# Fitting an antibody to a staphylococcal acetyltransferase

The surface covered by this antibody Fv combines a largely hydrophobic helix face, the loop that follows it, and a strand with backbone groups available for hydrogen bonding. It belongs to ribosomal-protein-serine N-acetyltransferase from Staphylococcus. All structures and binding outcomes here are computed, not measured.

Target sequence: MIAYTKVLIKYVFEEFDINRVEIQMSTRNPKSRAIPERLGFTQEGVLRSNERLRGEFSDSYVYSLLRDEYEAVKEE

Starting antibody: VH: QVQLVQSGAEVKKPGSSVKVSCKASGYTFYDYNIHWVRQAPGQGLEWIGVIVPLVELSAYNQKFKGRATITADKSTSTAYMELSSLRSEDTAVYYCARSPYFDLELLANLDVWGQGTLVTVSS VL: QIQLTQSPSSLSASVGDRVTITCSASSSKSYMYWYQQKPGKAPKAWIYKTSNLHSGVPSRFSGSGSGTDYTLTISSLQPEDFATYYCQQPGSKGLTFGGGTKVEIK

Computed backbone of the complex, before any changes:
Amino acid sequence: MIAYTKVLIKYVFEEFDINRVEIQMSTRNPKSRAIPERLGFTQEGVLRSNERLRGEFSDSYVYSLLRDEYEAVKEE
Amino acid sequence: QVQLVQSGAEVKKPGSSVKVSCKASGYTFYDYNIHWVRQAPGQGLEWIGVIVPLVELSAYNQKFKGRATITADKSTSTAYMELSSLRSEDTAVYYCARSPYFDLELLANLDVWGQGTLVTVSS
Amino acid sequence: QIQLTQSPSSLSASVGDRVTITCSASSSKSYMYWYQQKPGKAPKAWIYKTSNLHSGVPSRFSGSGSGTDYTLTISSLQPEDFATYYCQQPGSKGLTFGGGTKVEIK
């Protein structure tokens, strides 16, 4: 999971030539936070009642990684 | 059989929002990424963004910064694209399309497309 | 910033003709992807990774190229091939599509 996600992020920054990648996840699934946190994403906040899961709205954590942050650590 | 089935056509006023759904069937939902692409009448194709449902990663065409949100619901095998602050130039057919998750050289390969959703923005 | 220039923007040809569509990228990439779209329909995946035909694509189609210059060729045009063809690569601001080439019957 983490190793493939690193390769995916590298591909998206380098081949899609974008500045920012997001990971948004429901606050009802707190275990998923390990991925963006281990990968050095910054939590930007919580979006209240942002997405529907199984017919119910839930809050979402918003994590982001910027290209400059990716470039600073990509060789590691 | 693999299918992406989209929600029906929408007529919207400028300044409002639209949310288009894309229900996947016939395959394991998180084995593929979902892209959104639009086509204005008589025009070419314009990429909006992608979601990788397995890791909930998303990325967007900067042109839509702050206006487009792409999400996925694994429990219903459905992706969504929401576009806010609509303008008349947002009138287009909006497509979802999938690409293989497991092969990065195929990430750009949009192998199955939804039927399209016409969004008309008029006053 | 990747830009894809397709030419011609349209062409008229007769059944049986050899048709070549070009797609030029502003910078070098590894692969090109092609889609066929008929009026009122969604695009269909046609060629992936420059030269590989998607399932169901007739063998009269071929793709080639490298670096910045890529082609889609139809060796003997058939009535069902009249459509618009789009090239695409990963590039600036995500996925970039060419402007399309409309193939019409003469």
């Amino acid at each position: 999971m983490i190793a493939y996600t690193k390769v995916l992020i590298k591909y998206v920054f380098e081949e899609f030539d974008i500045n920012r990648v997001e990971i948004q996840m429901s606050t009802r699934n707190p275990k998923s936070r390990a991925i963006p946190e281990r990968l050095g994403f910054t939590q930007e906040g919580v979006l209240r009642s942002n997405e529907r899961l199984r017919g119910e709205f839930s809050d979402s954590y918003v994590y982001s990684l910027l290209r400059d942050e990716y470039e600073a650590v990509k060789e590691e | 059989q693999v299918q992406l089935v989209q929600s029906g056509a929408e007529v919207k006023k400028p300044g409002s929002s639209v949310k288009v759904s894309c229900k996947a069937s016939g395959y394991t939902f998180y084995d593929y990424n979902i892209h959104w692409v639009r086509q204005a009448p008589g025009q070419g194709l314009e990429w909006i963004g992608v979601i990788v449902p397995l890791v909930e990663l998303s990325a967007y065409n900067q042109k839509f910064k702050g206006r487009a949100t792409i999400t996925a619901d694994k429990s219903t095998s459905t992706a969504y694209m929401e576009l806010s602050s609509l303008r008349s130039e947002d009138t287009a057919v909006y497509y979802c399309a999938r690409s293989p998750y497991f092969d990065l050289e195929l990430l750009a390969n949009l192998d199955v497309w939804g039927q399209g959703t016409l969004v008309t923005v008029s006053s | 910033q990747i830009q894809l220039t397709q030419s011609p923007s349209s062409l008229s040809a007769s059944v049986g003709d050899r048709v070549t569509i070009t797609c030029s990228a502003s910078s070098s990439k590894s692969y090109m992807y092609w889609y066929q779209q008929k009026p009122g329909k969604a695009p269909k995946a046609w060629i992936y990774k420059t030269s590989n035909l998607h399932s169901g694509v007739p063998s009269r189609f071929s793709g080639s190229g490298s670096g910045t210059d890529y082609t889609l060729t139809i060796s003997s045009l058939q009535p069902e091939d009249f459509a618009t063809y789009y090239c695409q690569q990963p590039g600036s601001k995500g996925l970039t599509f060419g402007g399309g080439t409309k193939v019409e019957i003469k």

The prefixes H: and L: mark heavy- and light-chain residues, while target residues have no prefix. Numbering is sequential along each chain.

At the start, CDR-H3 lies against helix residues Tyr4, Val7, Leu8, Tyr11 and Phe16. CDR-L3 meets the end of that helix at Glu15 and Phe16, and CDR-H2 pairs with the strand backbone at Glu22 and Gln24. Each trial is compared with the parent sequence, meaning the best design so far.

## 1. L:Pro90Ile

With L:Pro90Ile, predicted affinity is much lower. The CDR-L3 proline rests against Glu15 and Phe16, whereas the isoleucine variant cannot be placed reliably on the target. Proline restricts the backbone, so it may hold a loop shape that another hydrophobic residue cannot.

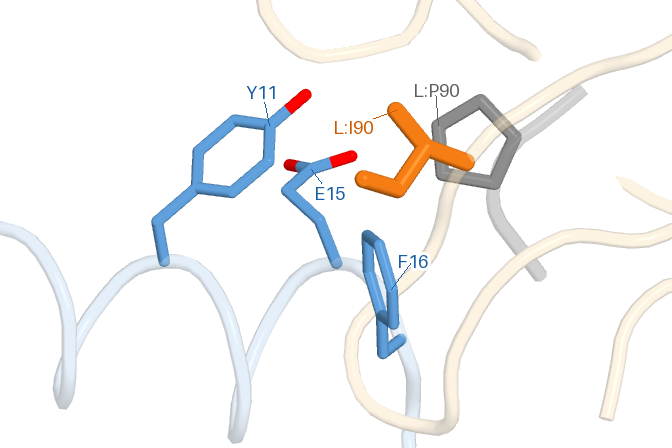
L:Pro90Ile is overlaid on the parent pose near Tyr11, Glu15 and Phe16, with the old side chain gray, the new one orange and target residues blue. Each close-up shows one of several predicted models, with close polar atoms joined by dashes; the text goes by what most predictions agree on, which may be fewer bonds.

## 2. H:Tyr101Ile and H:Leu107Ser

Together, H:Tyr101Ile and H:Leu107Ser are predicted to be very damaging. In the parent's CDR-H3, H:Tyr101 lies against Tyr4 and hydrogen-bonds to it through the backbone, while H:Leu107 covers Tyr11 and Phe16. No dependable complex emerges for the variant. A small polar serine probably suits those aromatic rings poorly, although neither swap is tested alone.

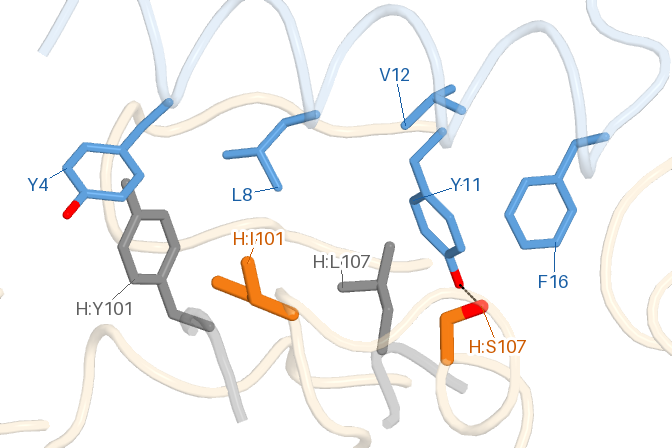
H:Tyr101Ile and H:Leu107Ser appear with Tyr4, Leu8, Tyr11 and Phe16.

## 3. H:Val55Trp and L:Ser92Leu

The predicted effect of H:Val55Trp with L:Ser92Leu is strongly negative. H:Val55 in CDR-H2 touches Met1, and L:Ser92 in CDR-L3 only grazes Phe16 and Asp17. Both replacements add bulk and could crowd their loops, but the variant's position is too uncertain to confirm this.

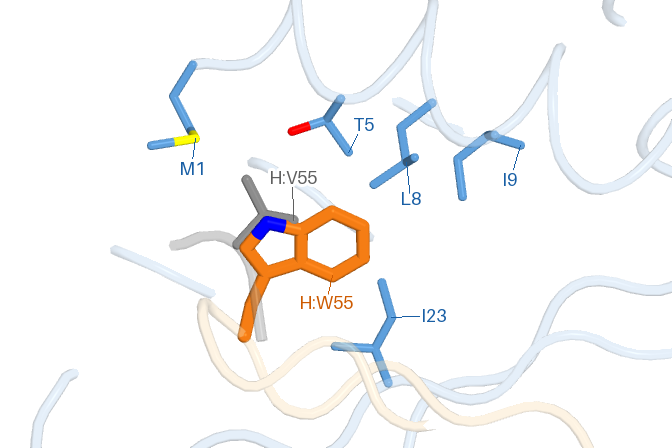
H:Val55Trp is shown with Met1, Thr5, Leu8, Ile9 and Ile23.

## 4. H:Leu54Ile

H:Leu54Ile is predicted to be harmless, with essentially no change in affinity. Either side chain at this CDR-H2 position sits against Met1, suggesting that the flexible methionine accommodates both branching patterns. The swap is not kept, and the starting antibody remains the parent sequence.

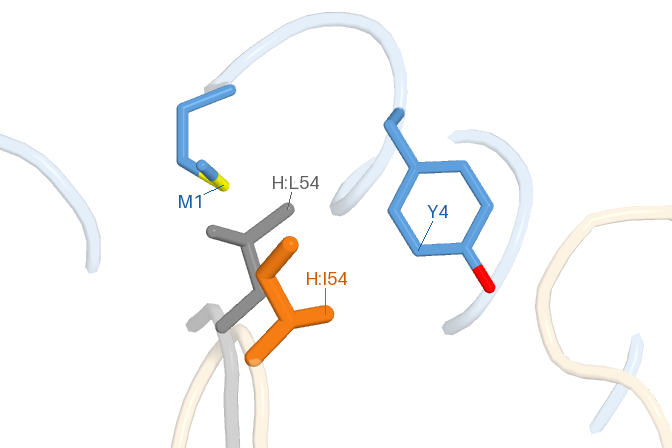
H:Leu54Ile is drawn beside Met1 and Tyr4.

## 5. L:Lys93Gly

With L:Lys93Gly, predicted affinity is much higher. The CDR-L3 lysine makes only glancing contact with Phe16, Asp17 and Ile18. Glycine instead forms backbone-to-backbone hydrogen bonds with Phe16 and Asp17, and elsewhere H:Leu107 gains contact with Leu8.

Glycine can adopt backbone angles that are costly for other residues, which plausibly lets the loop settle around the end of the helix. Removing a side chain can thus add interactions. This variant becomes the parent sequence.

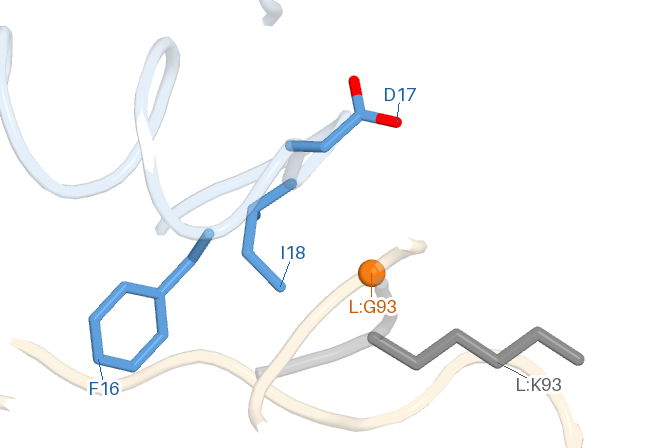
L:Lys93Gly appears beside Phe16, Asp17 and Ile18.

## 6. H:Phe102Met and L:Gly93Tyr

Combining H:Phe102Met with L:Gly93Tyr is predicted to be very harmful. H:Phe102 in CDR-H3 merely brushes Tyr4, while L:Gly93 supplies the backbone bonds to Phe16 and Asp17. The variant has no trustworthy bound arrangement. Given trial 5, losing glycine is the likelier cause, but the methionine may contribute.

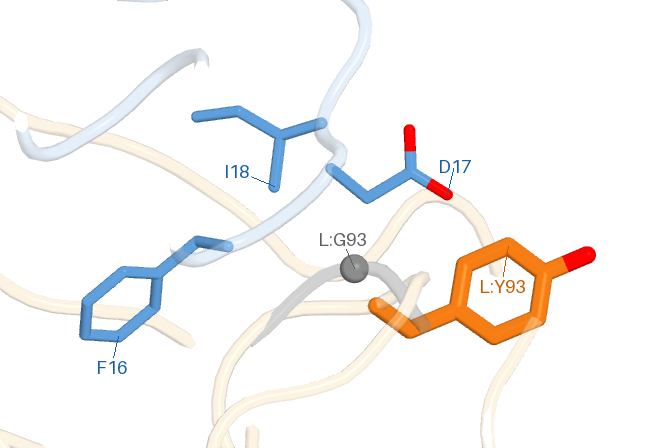
L:Gly93Tyr is shown with Phe16, Asp17 and Ile18.

## 7. H:Leu57Tyr and L:Pro90Arg

For H:Leu57Tyr plus L:Pro90Arg, the predicted effect is strongly negative. H:Leu57 in CDR-H2 bridges helix residue Ile9 and strand residue Val21, and L:Pro90 lies against Glu15 and Phe16. The new contacts cannot be assigned with confidence. Tyrosine may be too large for the space between helix and strand, and replacing proline may again disturb CDR-L3, whatever attraction arginine offers Glu15.

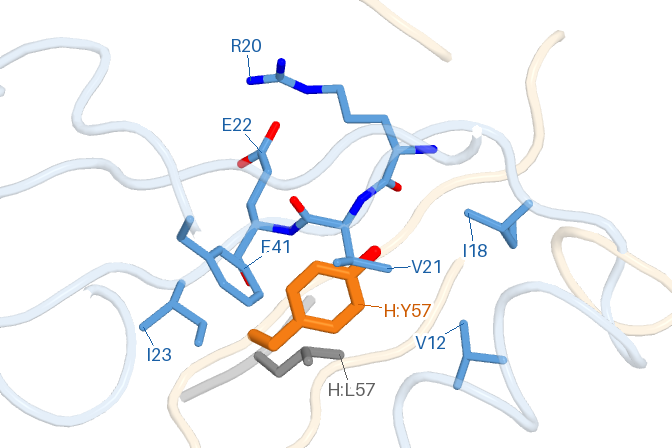
H:Leu57Tyr is overlaid on the parent pose among Val12, Ile18, Val21 and Ile23.

## 8. L:Gly93Phe and L:Gly94Ala

L:Gly93Phe and L:Gly94Ala together give a far lower predicted affinity. Both glycines bond to the backbone of Phe16, and L:Gly93 also bonds to that of Asp17. Modelling finds no convincing placement once they are replaced. Added side chains probably hinder the close approach these bonds require, though the alanine's own effect is unknown.

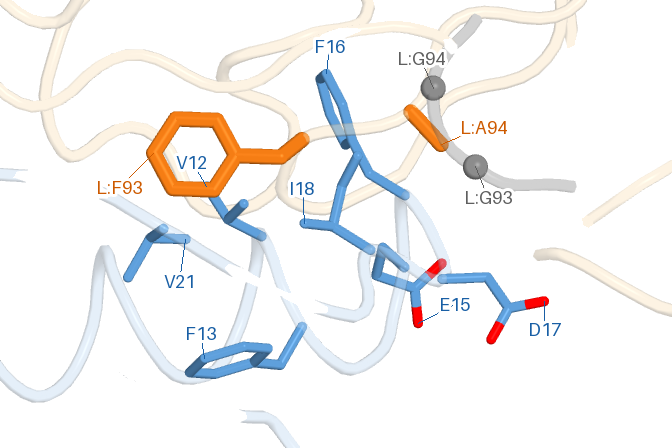
L:Gly93Phe and L:Gly94Ala are overlaid on the parent pose near Glu15, Phe16, Asp17 and Ile18.

## 9. H:Leu104Arg and H:Leu107His

The CDR-H3 pair H:Leu104Arg and H:Leu107His is predicted to be severely damaging. H:Leu104 spans Tyr4, Val7, Leu8 and Tyr11, with a backbone hydrogen bond to Tyr11. Arginine retains only the packing against Tyr11. Histidine at H:107 still meets Tyr11 and Phe16 but loses Leu8.

The changes spread. H:Tyr101 loses its hydrogen bond to Tyr4, and L:Lys29 in CDR-L1 loses its salt bridge and hydrogen bond to Glu15. H:Phe102 gains packing against Tyr4, but H:Glu56 now lies near the like-charged Glu51. Polar side chains on this hydrophobic face appear to unsettle the wider interface, and the parent sequence remains that of trial 5.

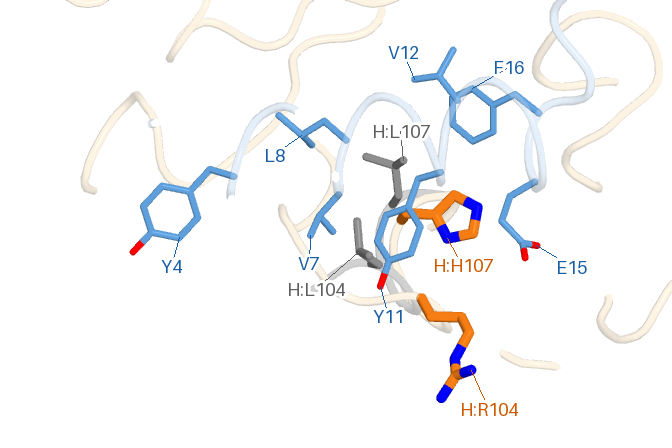
H:Leu104Arg and H:Leu107His appear with Tyr4, Val7, Leu8, Tyr11 and Phe16.

## 10. H:Ser58Ile and H:Tyr101Ala

H:Ser58Ile with H:Tyr101Ala is predicted to be advantageous. In CDR-H2, isoleucine keeps serine's backbone pairing with Glu22 and adds packing against Gln24. Its beta-branched shape generally suits an extended strand. Alanine at H:101 preserves the backbone bond to Tyr4 while giving up the tyrosine's packing against Tyr4 and Leu8.

Other residues adjust: H:Leu54 and H:Val55 reach Tyr4, and H:Leu57 trades Ile9 for Leu8. Meanwhile H:Leu104 loses Tyr4 and H:Leu107 loses Leu8. The gain cannot be assigned to either swap alone, and both enter the parent sequence.

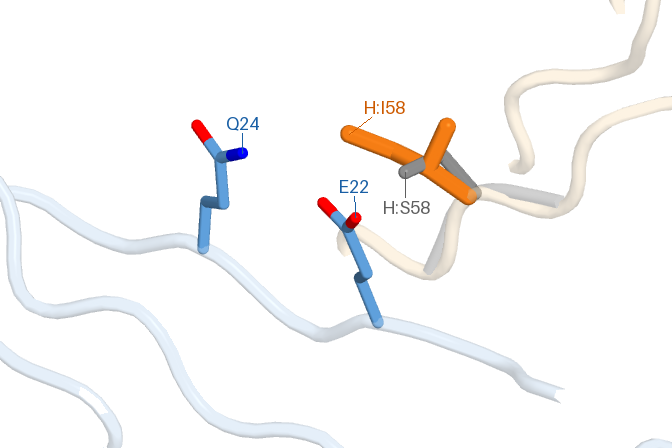
H:Ser58Ile is drawn with Glu22 and Gln24.

## 11. L:Gly93Tyr and L:Gly94Ala

When L:Gly93Tyr accompanies L:Gly94Ala, predicted affinity is much lower. The parent's glycines hold the backbone around Phe16 and Asp17, while the variant yields no reliable complex. The result echoes trial 8, suggesting that a hydroxyl on the aromatic ring does not make up for the lost glycine geometry.

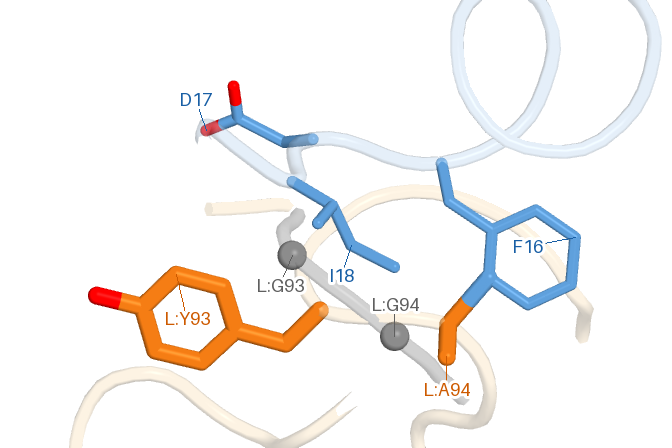
L:Gly93Tyr and L:Gly94Ala are shown beside Phe16, Asp17 and Ile18.

## 12. H:Leu57Asn and L:Gly91Arg

The swaps H:Leu57Asn and L:Gly91Arg are predicted to be very harmful together. H:Leu57 sits among Leu8, Val21 and Ile23, and L:Gly91 in CDR-L3 bonds backbone to backbone with Glu15. How the variant would sit is unresolved. Asparagine would bring a polar amide among nonpolar side chains, and arginine could distort the loop, so either might explain the loss.

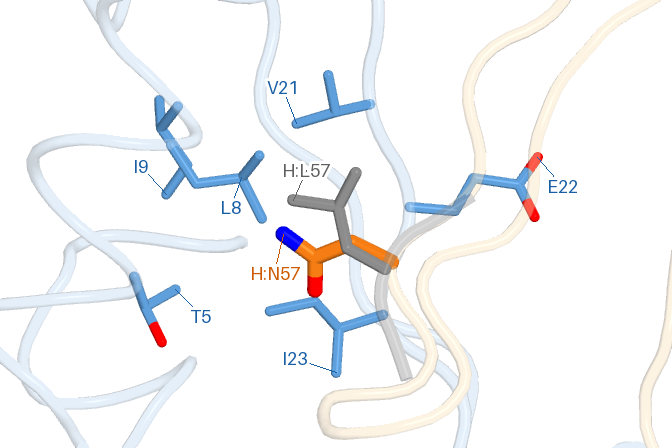
H:Leu57Asn is overlaid on the parent pose near Leu8, Ile9, Val21 and Ile23.

## 13. H:Glu56Gly and H:Leu104Phe

The predicted effect of H:Glu56Gly with H:Leu104Phe is positive. Glycine in CDR-H2 gives up glutamate's contact with Met25 but keeps the backbone bond to Gln24. Phenylalanine retains leucine's packing against Val7, Leu8 and Tyr11, along with the backbone bond to Tyr11, and extends to Tyr4. H:Phe102 also settles against Tyr4.

The ring may cover the helix more fully, and removing glutamate may help near the acidic Glu51. These explanations are not tested separately. Both swaps are carried forward into the parent sequence.

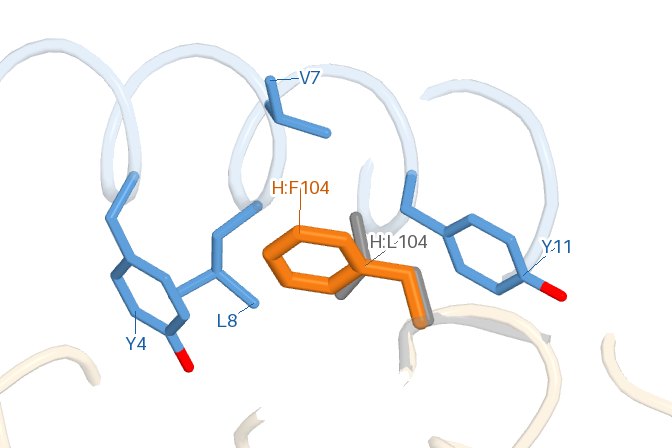
H:Leu104Phe appears with Tyr4, Val7, Leu8 and Tyr11.

## 14. H:Ile58Trp and H:Glu105Trp

Introducing H:Ile58Trp and H:Glu105Trp makes predicted affinity far lower. H:Ile58 pairs with the Glu22 backbone and leans on Gln24, whereas H:Glu105 in CDR-H3 hardly reaches Tyr11. The variant cannot be positioned with any certainty. A broad, rigid indole may be difficult to fit at one or both sites.

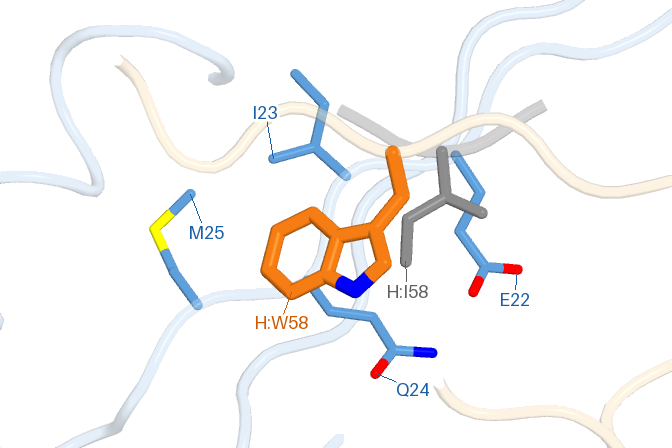
H:Ile58Trp is shown beside Glu22, Ile23, Gln24 and Met25.

## 15. H:Ile58Arg and H:Glu105Met

H:Ile58Arg with H:Glu105Met is predicted to be tolerated, leaving affinity about the same. Arginine maintains the Glu22 backbone pairing and the packing against Gln24, and adds a hydrogen bond to Gln24. Methionine, like glutamate, only skims Tyr11. Flexible side chains seem easier to accommodate here than the tryptophan pair, but the contacts do not explain why the added bond brings no gain. Neither swap is kept.

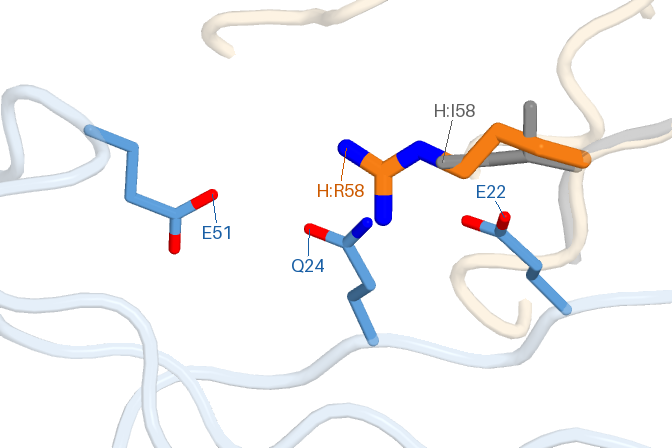
H:Ile58Arg is drawn with Glu22, Gln24 and Glu51.

## What the target wants from a binder

The best design overall comes from trial 13, with much higher predicted affinity than the start and a confidently modelled interface. It carries H:Glu56Gly, H:Ser58Ile, H:Tyr101Ala, H:Leu104Phe and L:Lys93Gly.

Final antibody: VH: QVQLVQSGAEVKKPGSSVKVSCKASGYTFYDYNIHWVRQAPGQGLEWIGVIVPLVGLIAYNQKFKGRATITADKSTSTAYMELSSLRSEDTAVYYCARSPAFDFELLANLDVWGQGTLVTVSS VL: QIQLTQSPSSLSASVGDRVTITCSASSSKSYMYWYQQKPGKAPKAWIYKTSNLHSGVPSRFSGSGSGTDYTLTISSLQPEDFATYYCQQPGSGGLTFGGGTKVEIK

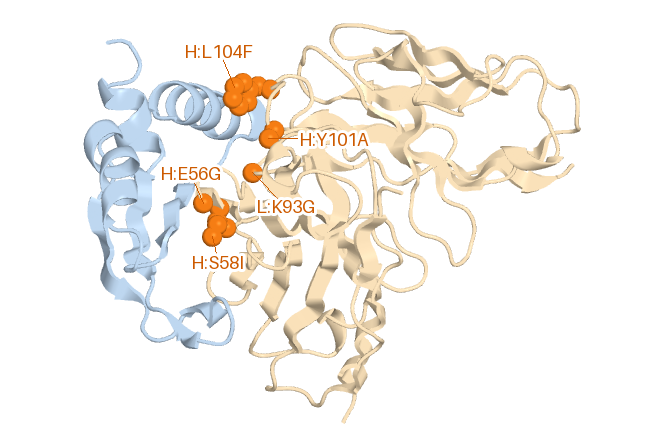
The whole final complex shows the target in pale blue and the antibody in pale orange, with side chains that differ from the start as orange spheres.

At the end of the helix, the predictions favor a glycine-rich CDR-L3. L:Gly91, L:Gly93 and L:Gly94 bond to the backbone from Glu15 to Asp17, supported by L:Pro90 and the salt bridge from L:Lys29 to Glu15. The evidence is clearest for L:Gly93 and L:Pro90, whose positions are each tested alone.

Along the helix face, they favor hydrophobic cover. H:Phe104 spans Tyr4, Val7, Leu8 and Tyr11, while H:Leu107, H:Trp47 and L:Leu95 join H:His35 around Phe16. Alanine suffices for the backbone bond at H:101. At the strand, they favor backbone pairing through H:56 and H:58, with glycine acceptable at the first and isoleucine or arginine at the second. Between these, an aliphatic H:Leu57 meets Leu8, Val21 and Ile23.

The predictions argue against replacing the CDR-L3 proline or glycines. With less certainty, because the evidence comes from paired swaps, they also disfavor polar side chains at H:57, H:104 and H:107, and bulky aromatics at H:55, H:57, H:58 and H:105.